# Shaping a minibinder against an ArsR regulatory protein

A binding site that mixes greasy and charged side chains poses a chemical problem: the binder must shield nonpolar surface from water without leaving nearby charges unpartnered. The target here, a regulatory protein of the ArsR family from Bacillota, offered such a site to a 70-residue minibinder. All structures and outcomes below were computed, and none was tested experimentally.

Target sequence: MIIINNKDINKLSELFQLLAEKNRLKILFALEAEPLSVTEITKVTELSQPLVSFHLKALNEAGLIEKFRKSSFVFNKLSDKNLLFLIKSFINFSDGEFEKKENKSDSTFPFPPFCPPWK

Starting binder: PPAANAPGSPAARRKRAYLRELYIEYFPGSPSGQSVEELREDFDEIFGEQPSDELDELIPVVARAVAAKQ

Backbone model:
């Protein structure tokens, strides 16, 4: 059993507030395959460069991305690629589709869909 | 005419000033430790001289981010 204190609750709240921005999610997923420069992110996401730069600074301040220089260019990468795996896992809970797509009969799922390991 | 929309117009200058205040409000106490002056310089680099209608699209995004942190 994992014991969650108030400090952990505050960190989760701040993380979820950060991730609640649609454009930040687009930027994070744009970085899934490889590091990208600001210019490359603007092309993939179709966001304006000032907005991309603003969101990248916010993500970097939160520790979700890192910047590194290669030659004369600055690139952005995910601090931990597992972040996107975890975010993708929420998709099923957010739309409740596990209840609508009954009887997938998938033995690879580690837990029963109606008996989560947390309270 | 689009002179009222132009970068540097009175409307664009007012909106840019407001956007700058939001940007600086969003990042105080950041892990990077940037001063207000450093944040102002970052803002000027990122948000060049935008026309008024582009600022109308930028401001709500940054304002919403500030509100979410409060």
């Amino acid at each position: 059993m994992i014991i969650i204190n108030n400090k952990d609750i505050n960190k989760l709240s701040e993380l979820f507030q950060l991730l609640a921005e649609k454009n930040r999610l687009k930027i994070l997923f744009a970085l899934e395959a490889e590091p990208l420069s600001v210019t490359e992110i603007t092309k993939v996401t179709e966001l304006s460069q000032p907005l991309v730069s603003f969101h990248l600074k916010a993500l970097n301040e939160a520790g979700l991305i890192e910047k590194f220089r290669k030659s004369s260019f600055v690139f952005n990468k995910l601090s931990d690629k597992n972040l996107l795996f975890l975010i993708k896992s929420f998709i099923n809970f957010s739309d409740g589709e596990f209840e609508k797509k009954e009887n997938k009969s998938d033995s690879t799922f580690p837990f029963p869909p109606f008996c989560p390991p947390w309270k | 005419p689009p002179a009222a929309n132009a970068p540097g117009s009175p409307a664009a200058r007012r909106k840019r000033a407001y956007l700058r205040e939001l940007y600086i409000e969003y990042f105080p106490g950041s892990p990077s430790g940037q001063s207000v002056e450093e944040l102002r310089e970052d803002f000027d680099e990122i948000f060049g001289e935008q026309p008024s209608d582009e600022l109308d699209e930028l401001i709500p995004v940054v304002a919403r981010a500030v509100a979410a942190k409060q």

The largely helical site placed Pro50, Leu51, Phe54 and Ala58 near the charged Arg24, Lys57 and Glu61. Each step mutated the working design, the best binder so far, and was compared with it. Mutated residues always belong to the binder.

## Step 1

Phenylalanine 27 to lysine was paired with phenylalanine 47 to arginine. Phe27, in the first helix, had rested against the target's Phe54, Lys57, Ala58 and Glu61, and Phe47, in the second, against its Pro50. The variant ranked far lower and could not be placed reliably, probably because charges are costly to bury against nonpolar surface.

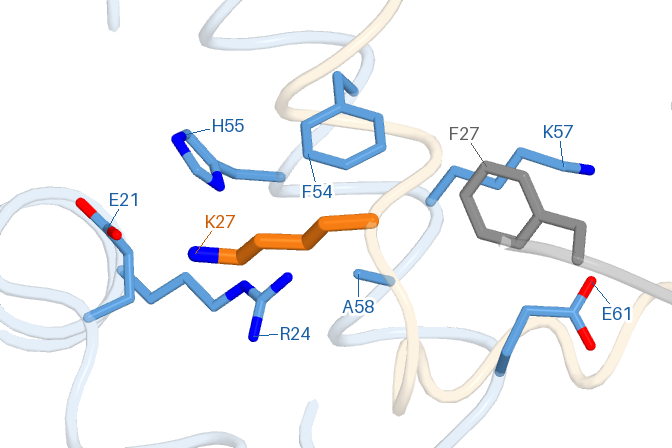
Phenylalanine 27 to lysine, overlaid on the earlier pose near the target's Phe54 and Glu61, with the old side chain gray, the new orange and target residues blue. The close-ups each come from a single predicted structure, whose polar contacts are dashed; only those that persist from model to model count as bonds in the text.

## Step 2

Glutamine 34 to methionine, in a loop, accompanied phenylalanine 47 to tyrosine. Gln34 had hydrogen-bonded to the target's Lys57, while Phe47 touched its Pro50. The predicted effect was strongly negative, with no dependable pose. Methionine is a poor hydrogen-bond partner and tyrosine adds a hydroxyl; either may have hurt.

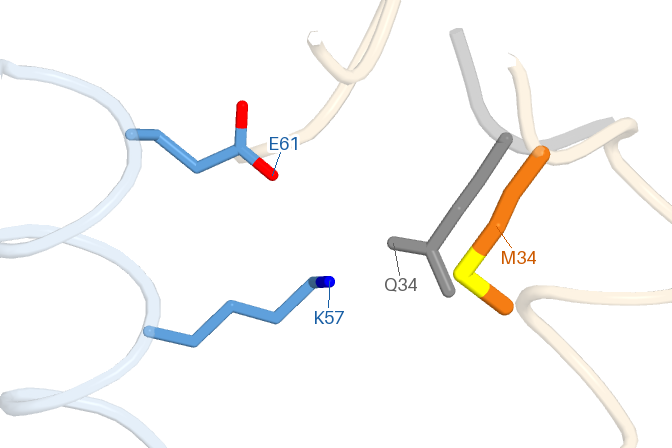
Glutamine 34 to methionine, overlaid on the earlier pose near the target's Lys57 and Glu61.

## Step 3

Tyrosine 23 to phenylalanine altered a first-helix ring lying against the target's Phe54 and Lys57. The variant was expected to be a much stronger binder and became the working design. Phe23 kept both contacts and the binder's Phe47 gained the target's Phe54, although its Arg64 lost a salt bridge to the target's Glu21. Removing the hydroxyl plausibly made the ring easier to bury.

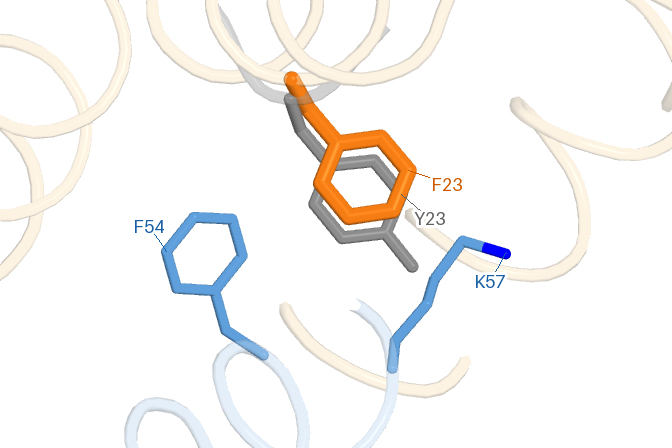
Tyrosine 23 to phenylalanine beside the target's Phe54 and Lys57.

## Step 4

Glutamate 21 to arginine came with aspartate 42 to glutamate. The binder's Glu21 had no lasting contact, whereas Asp42, in the second helix, formed a salt bridge with the target's Lys57. The predicted effect was neutral, and the pair was not kept. Glu42 preserved the bridge, suggesting that either acid could serve, while the binder's Phe47 slipped off the target's Phe54.

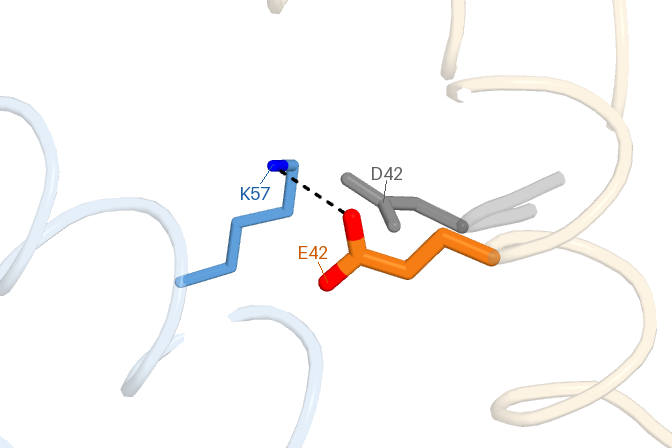
Aspartate 42 to glutamate beside the target's Lys57.

## Step 5

Proline 31 to leucine joined aspartate 42 to asparagine. Pro31, in a loop, by then made no steady contact; Asp42 paired with the target's Lys57. This design ranked much lower, its placement uncertain. Neutralizing the acid or loosening the loop could have been responsible.

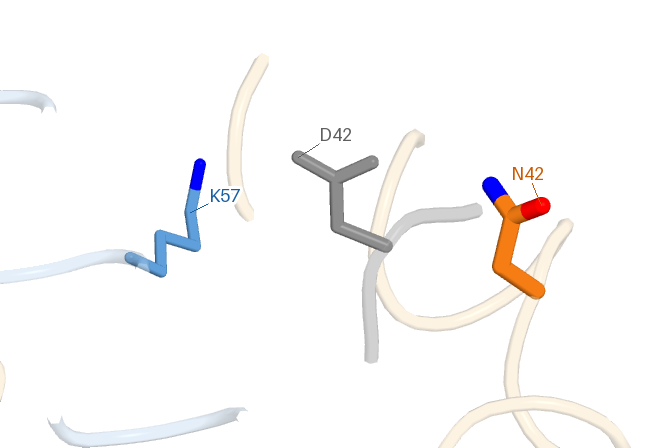
Aspartate 42 to asparagine, overlaid on the earlier pose near the target's Lys57.

## Step 6

Phenylalanine 27 to tyrosine and aspartate 42 to tryptophan changed two neighbors of the target's Lys57, the former also touching Phe54, Ala58 and Glu61. A far weaker binder was expected, and no trustworthy pose emerged. A buried hydroxyl, or a bulky ring replacing the acid, might explain it.

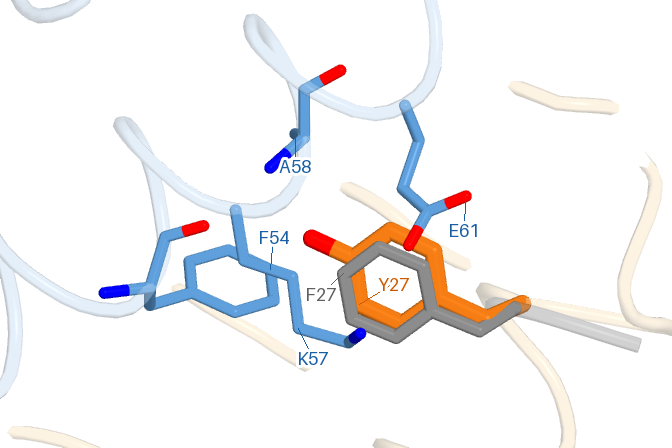
Phenylalanine 27 to tyrosine, overlaid on the earlier pose near the target's Phe54, Lys57 and Glu61.

## Step 7

Proline 31 to phenylalanine was combined with isoleucine 46 to phenylalanine. Pro31 had no regular partner, and Ile46, in the second helix, touched the target's Pro50 and Ser53. The pair ranked far lower. Phe31 stayed unengaged, while Phe46 met the target's Ser53, Phe54 and Lys57 but left Pro50. The binder's Phe47 lost Phe54, perhaps crowded out by the new ring.

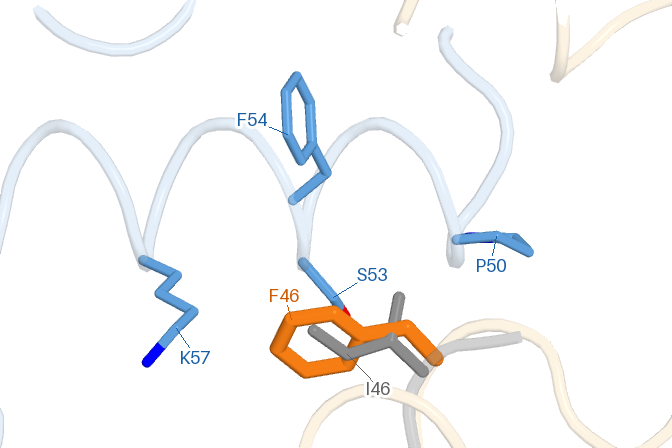
Isoleucine 46 to phenylalanine among the target's Pro50, Ser53, Phe54 and Lys57.

## Step 8

Tyrosine 26 to glycine came with alanine 65 to leucine. Tyr26, in the first helix, had hydrogen-bonded to the target's Arg24 and covered its Phe54 and Ala58; Ala65, in the third, also touched Phe54. The predicted effect was sharply negative, leaving the pose unresolved. Glycine may have opened a cavity, or leucine overfilled a tight space.

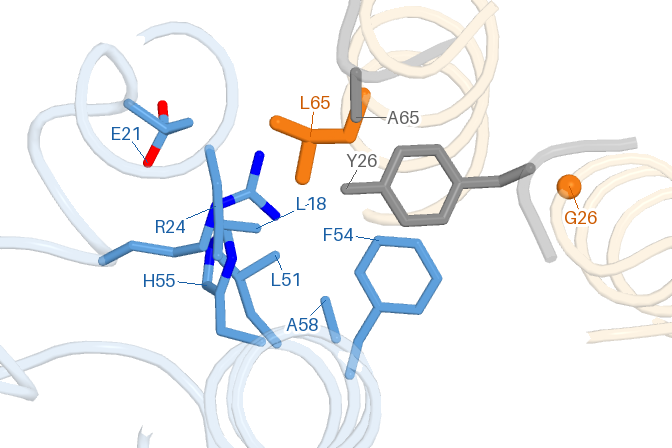
Tyrosine 26 to glycine and alanine 65 to leucine near the target's Arg24, Phe54 and Ala58.

## Step 9

Leucine 39 to isoleucine and lysine 69 to glycine changed helical residues that only grazed the target's Lys57 and Gln17, respectively. The result ranked much lower, without a reliable pose. Such faint contacts did not explain this, though both replacements favor helices less.

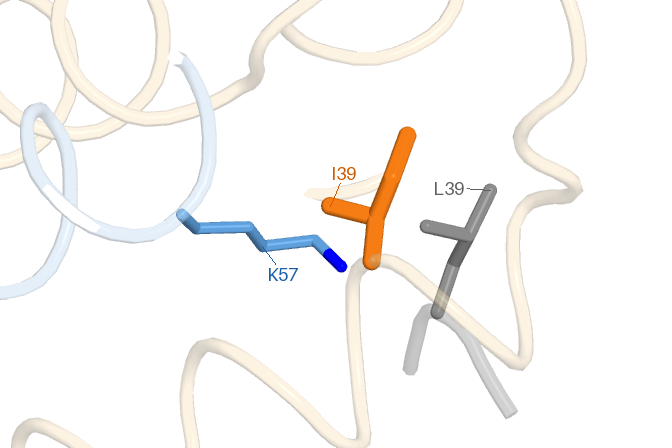
Leucine 39 to isoleucine, overlaid on the earlier pose near the target's Lys57.

## Step 10

Tyrosine 26 to aspartate, made alone, replaced the partner of the target's Arg24, Phe54 and Ala58. This was expected to be a much weaker binder, and its position remained uncertain. Although an acid can pair with arginine, aspartate probably lacked the ring's reach and nonpolar surface.

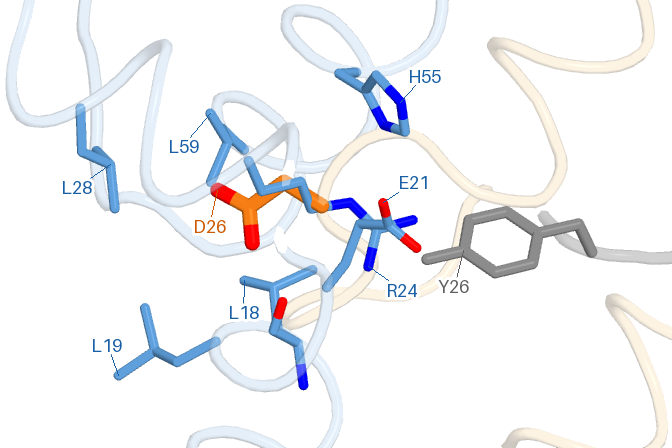
Tyrosine 26 to aspartate, overlaid on the earlier pose near the target's Leu18, Arg24 and His55.

## Step 11

Tyrosine 26 to tryptophan and phenylalanine 27 to serine changed both adjacent rings over the target's Phe54 and Ala58. The variant ranked far lower. Trp26 retained that packing but lacked the bond to the target's Arg24, Ser27 merely brushed Lys57, and the binder's Ile46 lost Pro50. Both polar and nonpolar losses likely mattered.

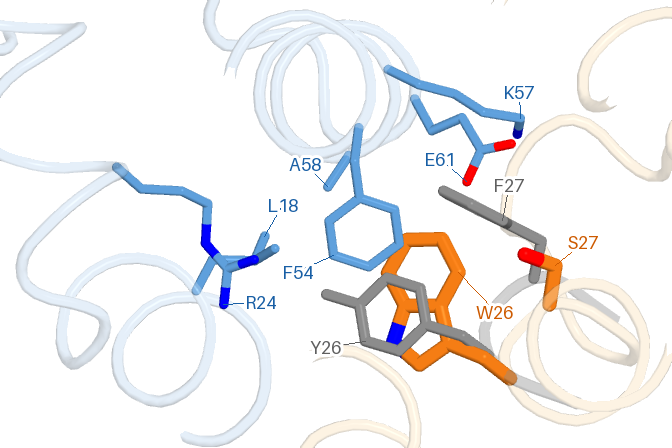
Tyrosine 26 to tryptophan and phenylalanine 27 to serine near the target's Arg24, Phe54 and Lys57.

## Step 12

Tyrosine 26 to leucine accompanied valine 61 to alanine. Tyr26 had engaged the target's Arg24, Phe54 and Ala58, and Val61, in the third helix, its Leu51. The predicted effect was strongly negative. Leu26 kept only Phe54, and Ala61 scarcely reached Leu51 or Phe54. The smaller side chains apparently underfilled the interface, even though the binder's Ile46 gained Phe54.

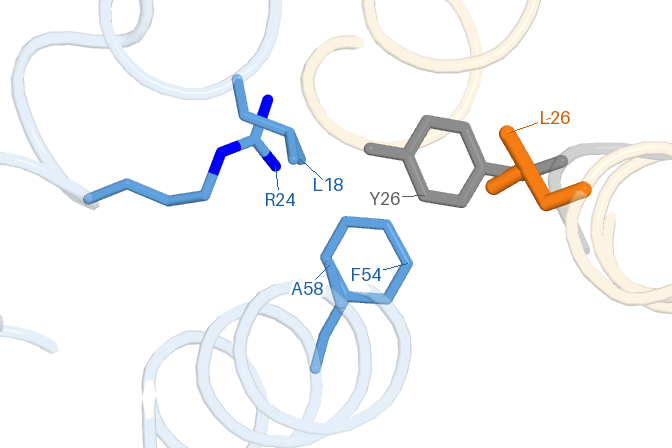
Tyrosine 26 to leucine near the target's Arg24, Phe54 and Ala58.

## Step 13

Arginine 40 to glutamate and glutamate 57 to arginine reversed charges in the second and third helices, neither in steady contact with the target. The pair ranked higher and was carried forward. Neither new residue engaged the target, but the binder's Ile46 picked up the target's Phe54. Any benefit was presumably indirect, since the contacts offered little explanation.

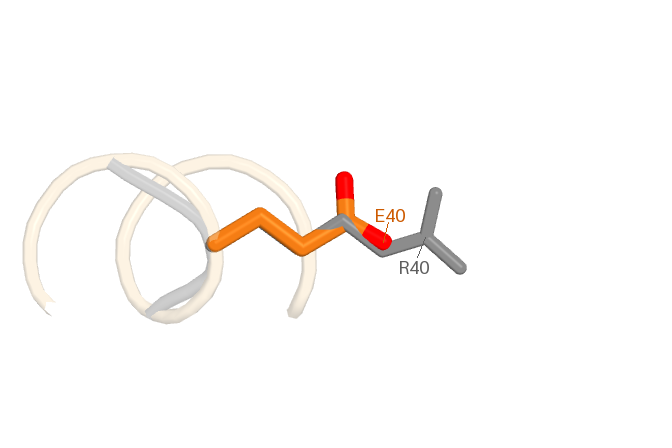
Arginine 40 to glutamate, with no target residue close enough to draw.

## Step 14

Isoleucine 46 to leucine joined glutamine 50 to valine. Ile46 had spanned the target's Pro50, Ser53, Phe54 and Lys57, while Gln50, in a loop, skimmed Pro50. A weaker binder was expected. Val50 settled against Pro50, but Leu46 held only Ser53, and the binder's Phe23 and Asp42 lost packing against Phe54 and Lys57, respectively. Isoleucine's branching may have fitted better.

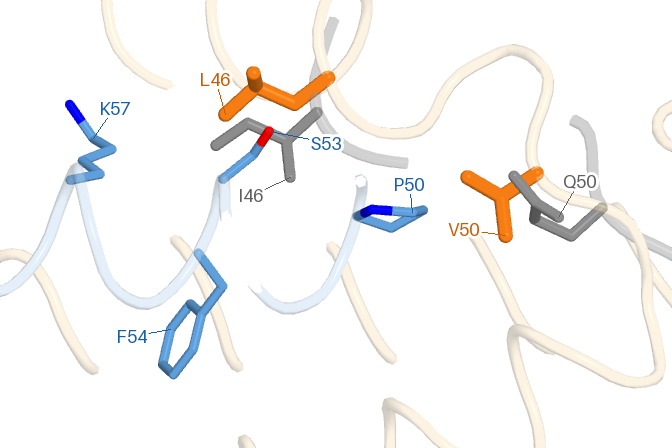
Isoleucine 46 to leucine and glutamine 50 to valine near the target's Pro50, Ser53 and Phe54.

## Step 15

Phenylalanine 27 to arginine came with aspartate 42 to glutamate. Phe27 had covered the target's Phe54, Lys57, Ala58 and Glu61, and Asp42 had paired with Lys57. The design ranked far lower. Arg27 formed a salt bridge with Glu61 but lost the ring's packing, and Glu42 kept Lys57 while approaching the like-charged Glu61. Elsewhere, the binder's Gln34 lost its hydrogen bond. Since Glu42 was tolerated in step 4, losing the ring seemed the likelier cause.

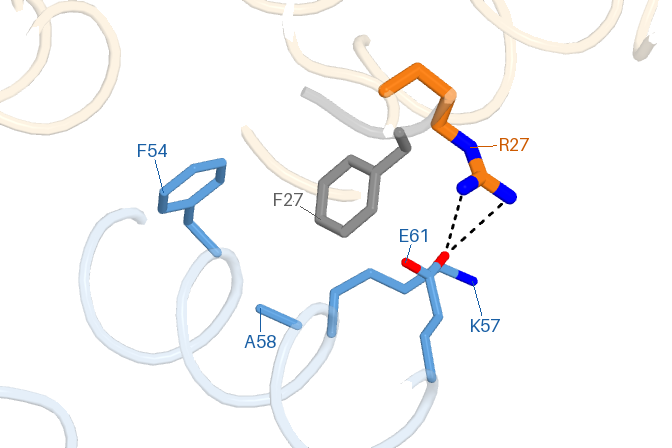
Phenylalanine 27 to arginine among the target's Phe54, Lys57, Ala58 and Glu61.

## Step 16

Tyrosine 26 to glutamate and phenylalanine 47 to tyrosine altered two rings on the target's Phe54, the first also bonded to Arg24 and the second touching Pro50. The predicted effect was heavily negative, with no credible pose. Both mutations brought polar groups toward nonpolar surface, a plausible cost.

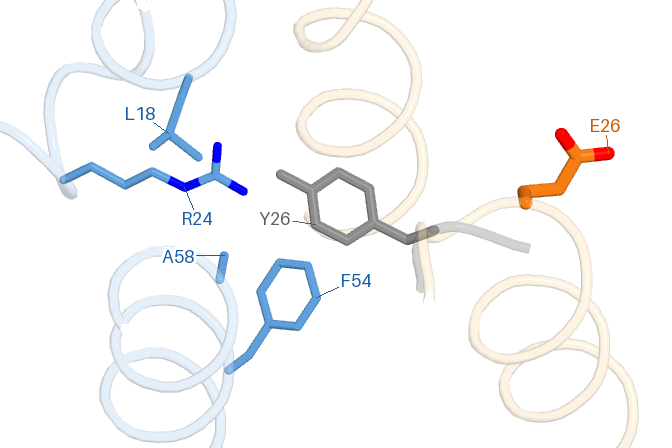
Tyrosine 26 to glutamate, overlaid on the earlier pose near the target's Arg24, Phe54 and Ala58.

## Step 17

Proline 28 to leucine and glutamine 50 to histidine changed two loop residues. Pro28 had no persistent contact, and Gln50 just reached the target's Pro50. The predicted effect was positive, and this became the working design. Leu28 stayed unengaged and His50 remained marginal, but the binder's Ser30 and Ser32 backbone regained hydrogen bonds to the target's Glu61, present at the start. Replacing proline may have let the loop settle, though neither mutation was tried alone.

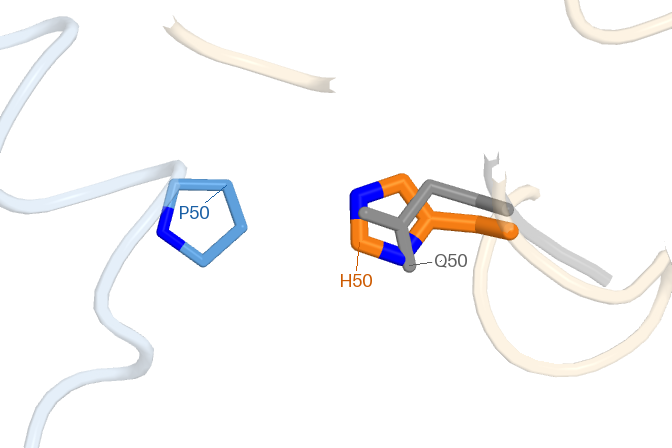
Glutamine 50 to histidine beside the target's Pro50.

## Step 18

Phenylalanine 27 to lysine was paired with valine 62 to glutamine. Both Phe27 and the third-helix Val62 had pressed against the target's Phe54. The variant was expected to be a far weaker binder and lacked a convincing pose, probably because polar side chains replaced that ring's nonpolar cover.

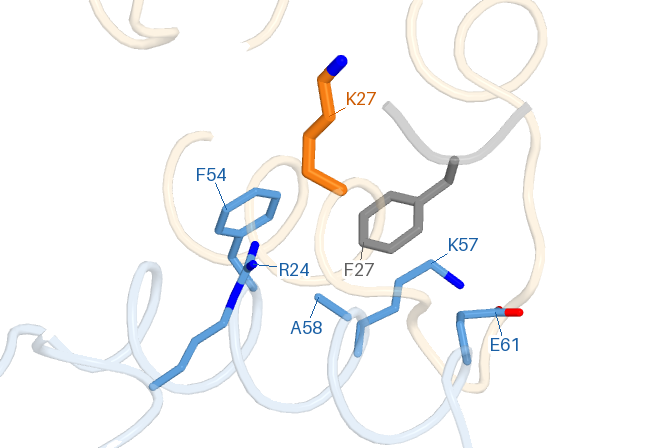
Phenylalanine 27 to lysine, overlaid on the earlier pose near the target's Phe54, Lys57 and Glu61.

## Step 19

Serine 30 to valine changed a loop residue hydrogen-bonded to the target's Glu61. It ranked lower. Val30 only grazed Glu61 and had no hydroxyl to offer, suggesting that the bond had been useful.

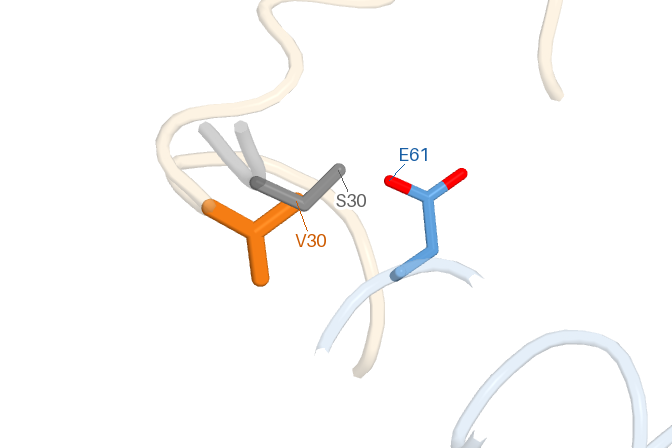
Serine 30 to valine beside the target's Glu61.

## The resulting design and what the target wants

The best design came from step 17. It carried Phe23, Leu28, Glu40, His50 and Arg57, ranked far higher than the start, and had a confidently predicted interface.

Final binder: PPAANAPGSPAARRKRAYLRELFIEYFLGSPSGQSVEELEEDFDEIFGEHPSDELDRLIPVVARAVAAKQ

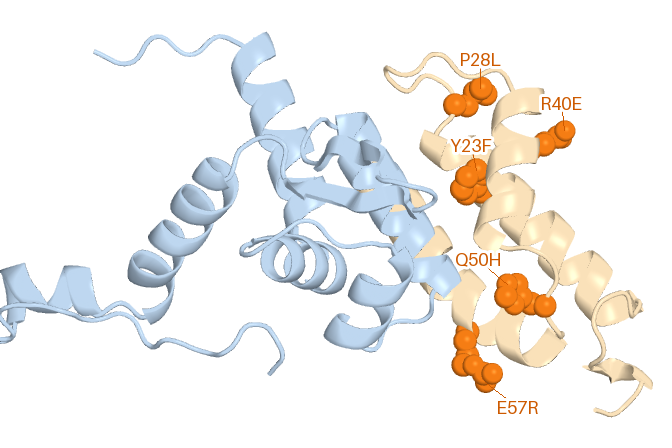
The final complex, with the target pale blue, the binder pale orange and the changed side chains as orange spheres.

The predictions favored nonpolar cover around the target's Phe54, supplied by the binder's Phe23, Phe27, Phe47, Val62 and Ala65. The binder's Ile46 fitted against the target's Pro50, and its Leu58 and Val61 against Leu51. Hydroxyls depended on their surroundings: position 23 did better without one, whereas Tyr26 both packed and bonded to the target's Arg24, and every variant replacing it ranked far lower.

Around that core, the predictions favored an acid at binder position 42 and Gln34 facing the target's Lys57, with Ser30 and Ser32 donating hydrogen bonds to its Glu61. They disfavored charged or smaller residues at positions 26 and 27, polar groups at 47, reshaping Ile46 and removing Ser30's hydroxyl. Because most mutations came in pairs, the firmest evidence concerned Phe23, Tyr26 and Ser30, the positions tested alone.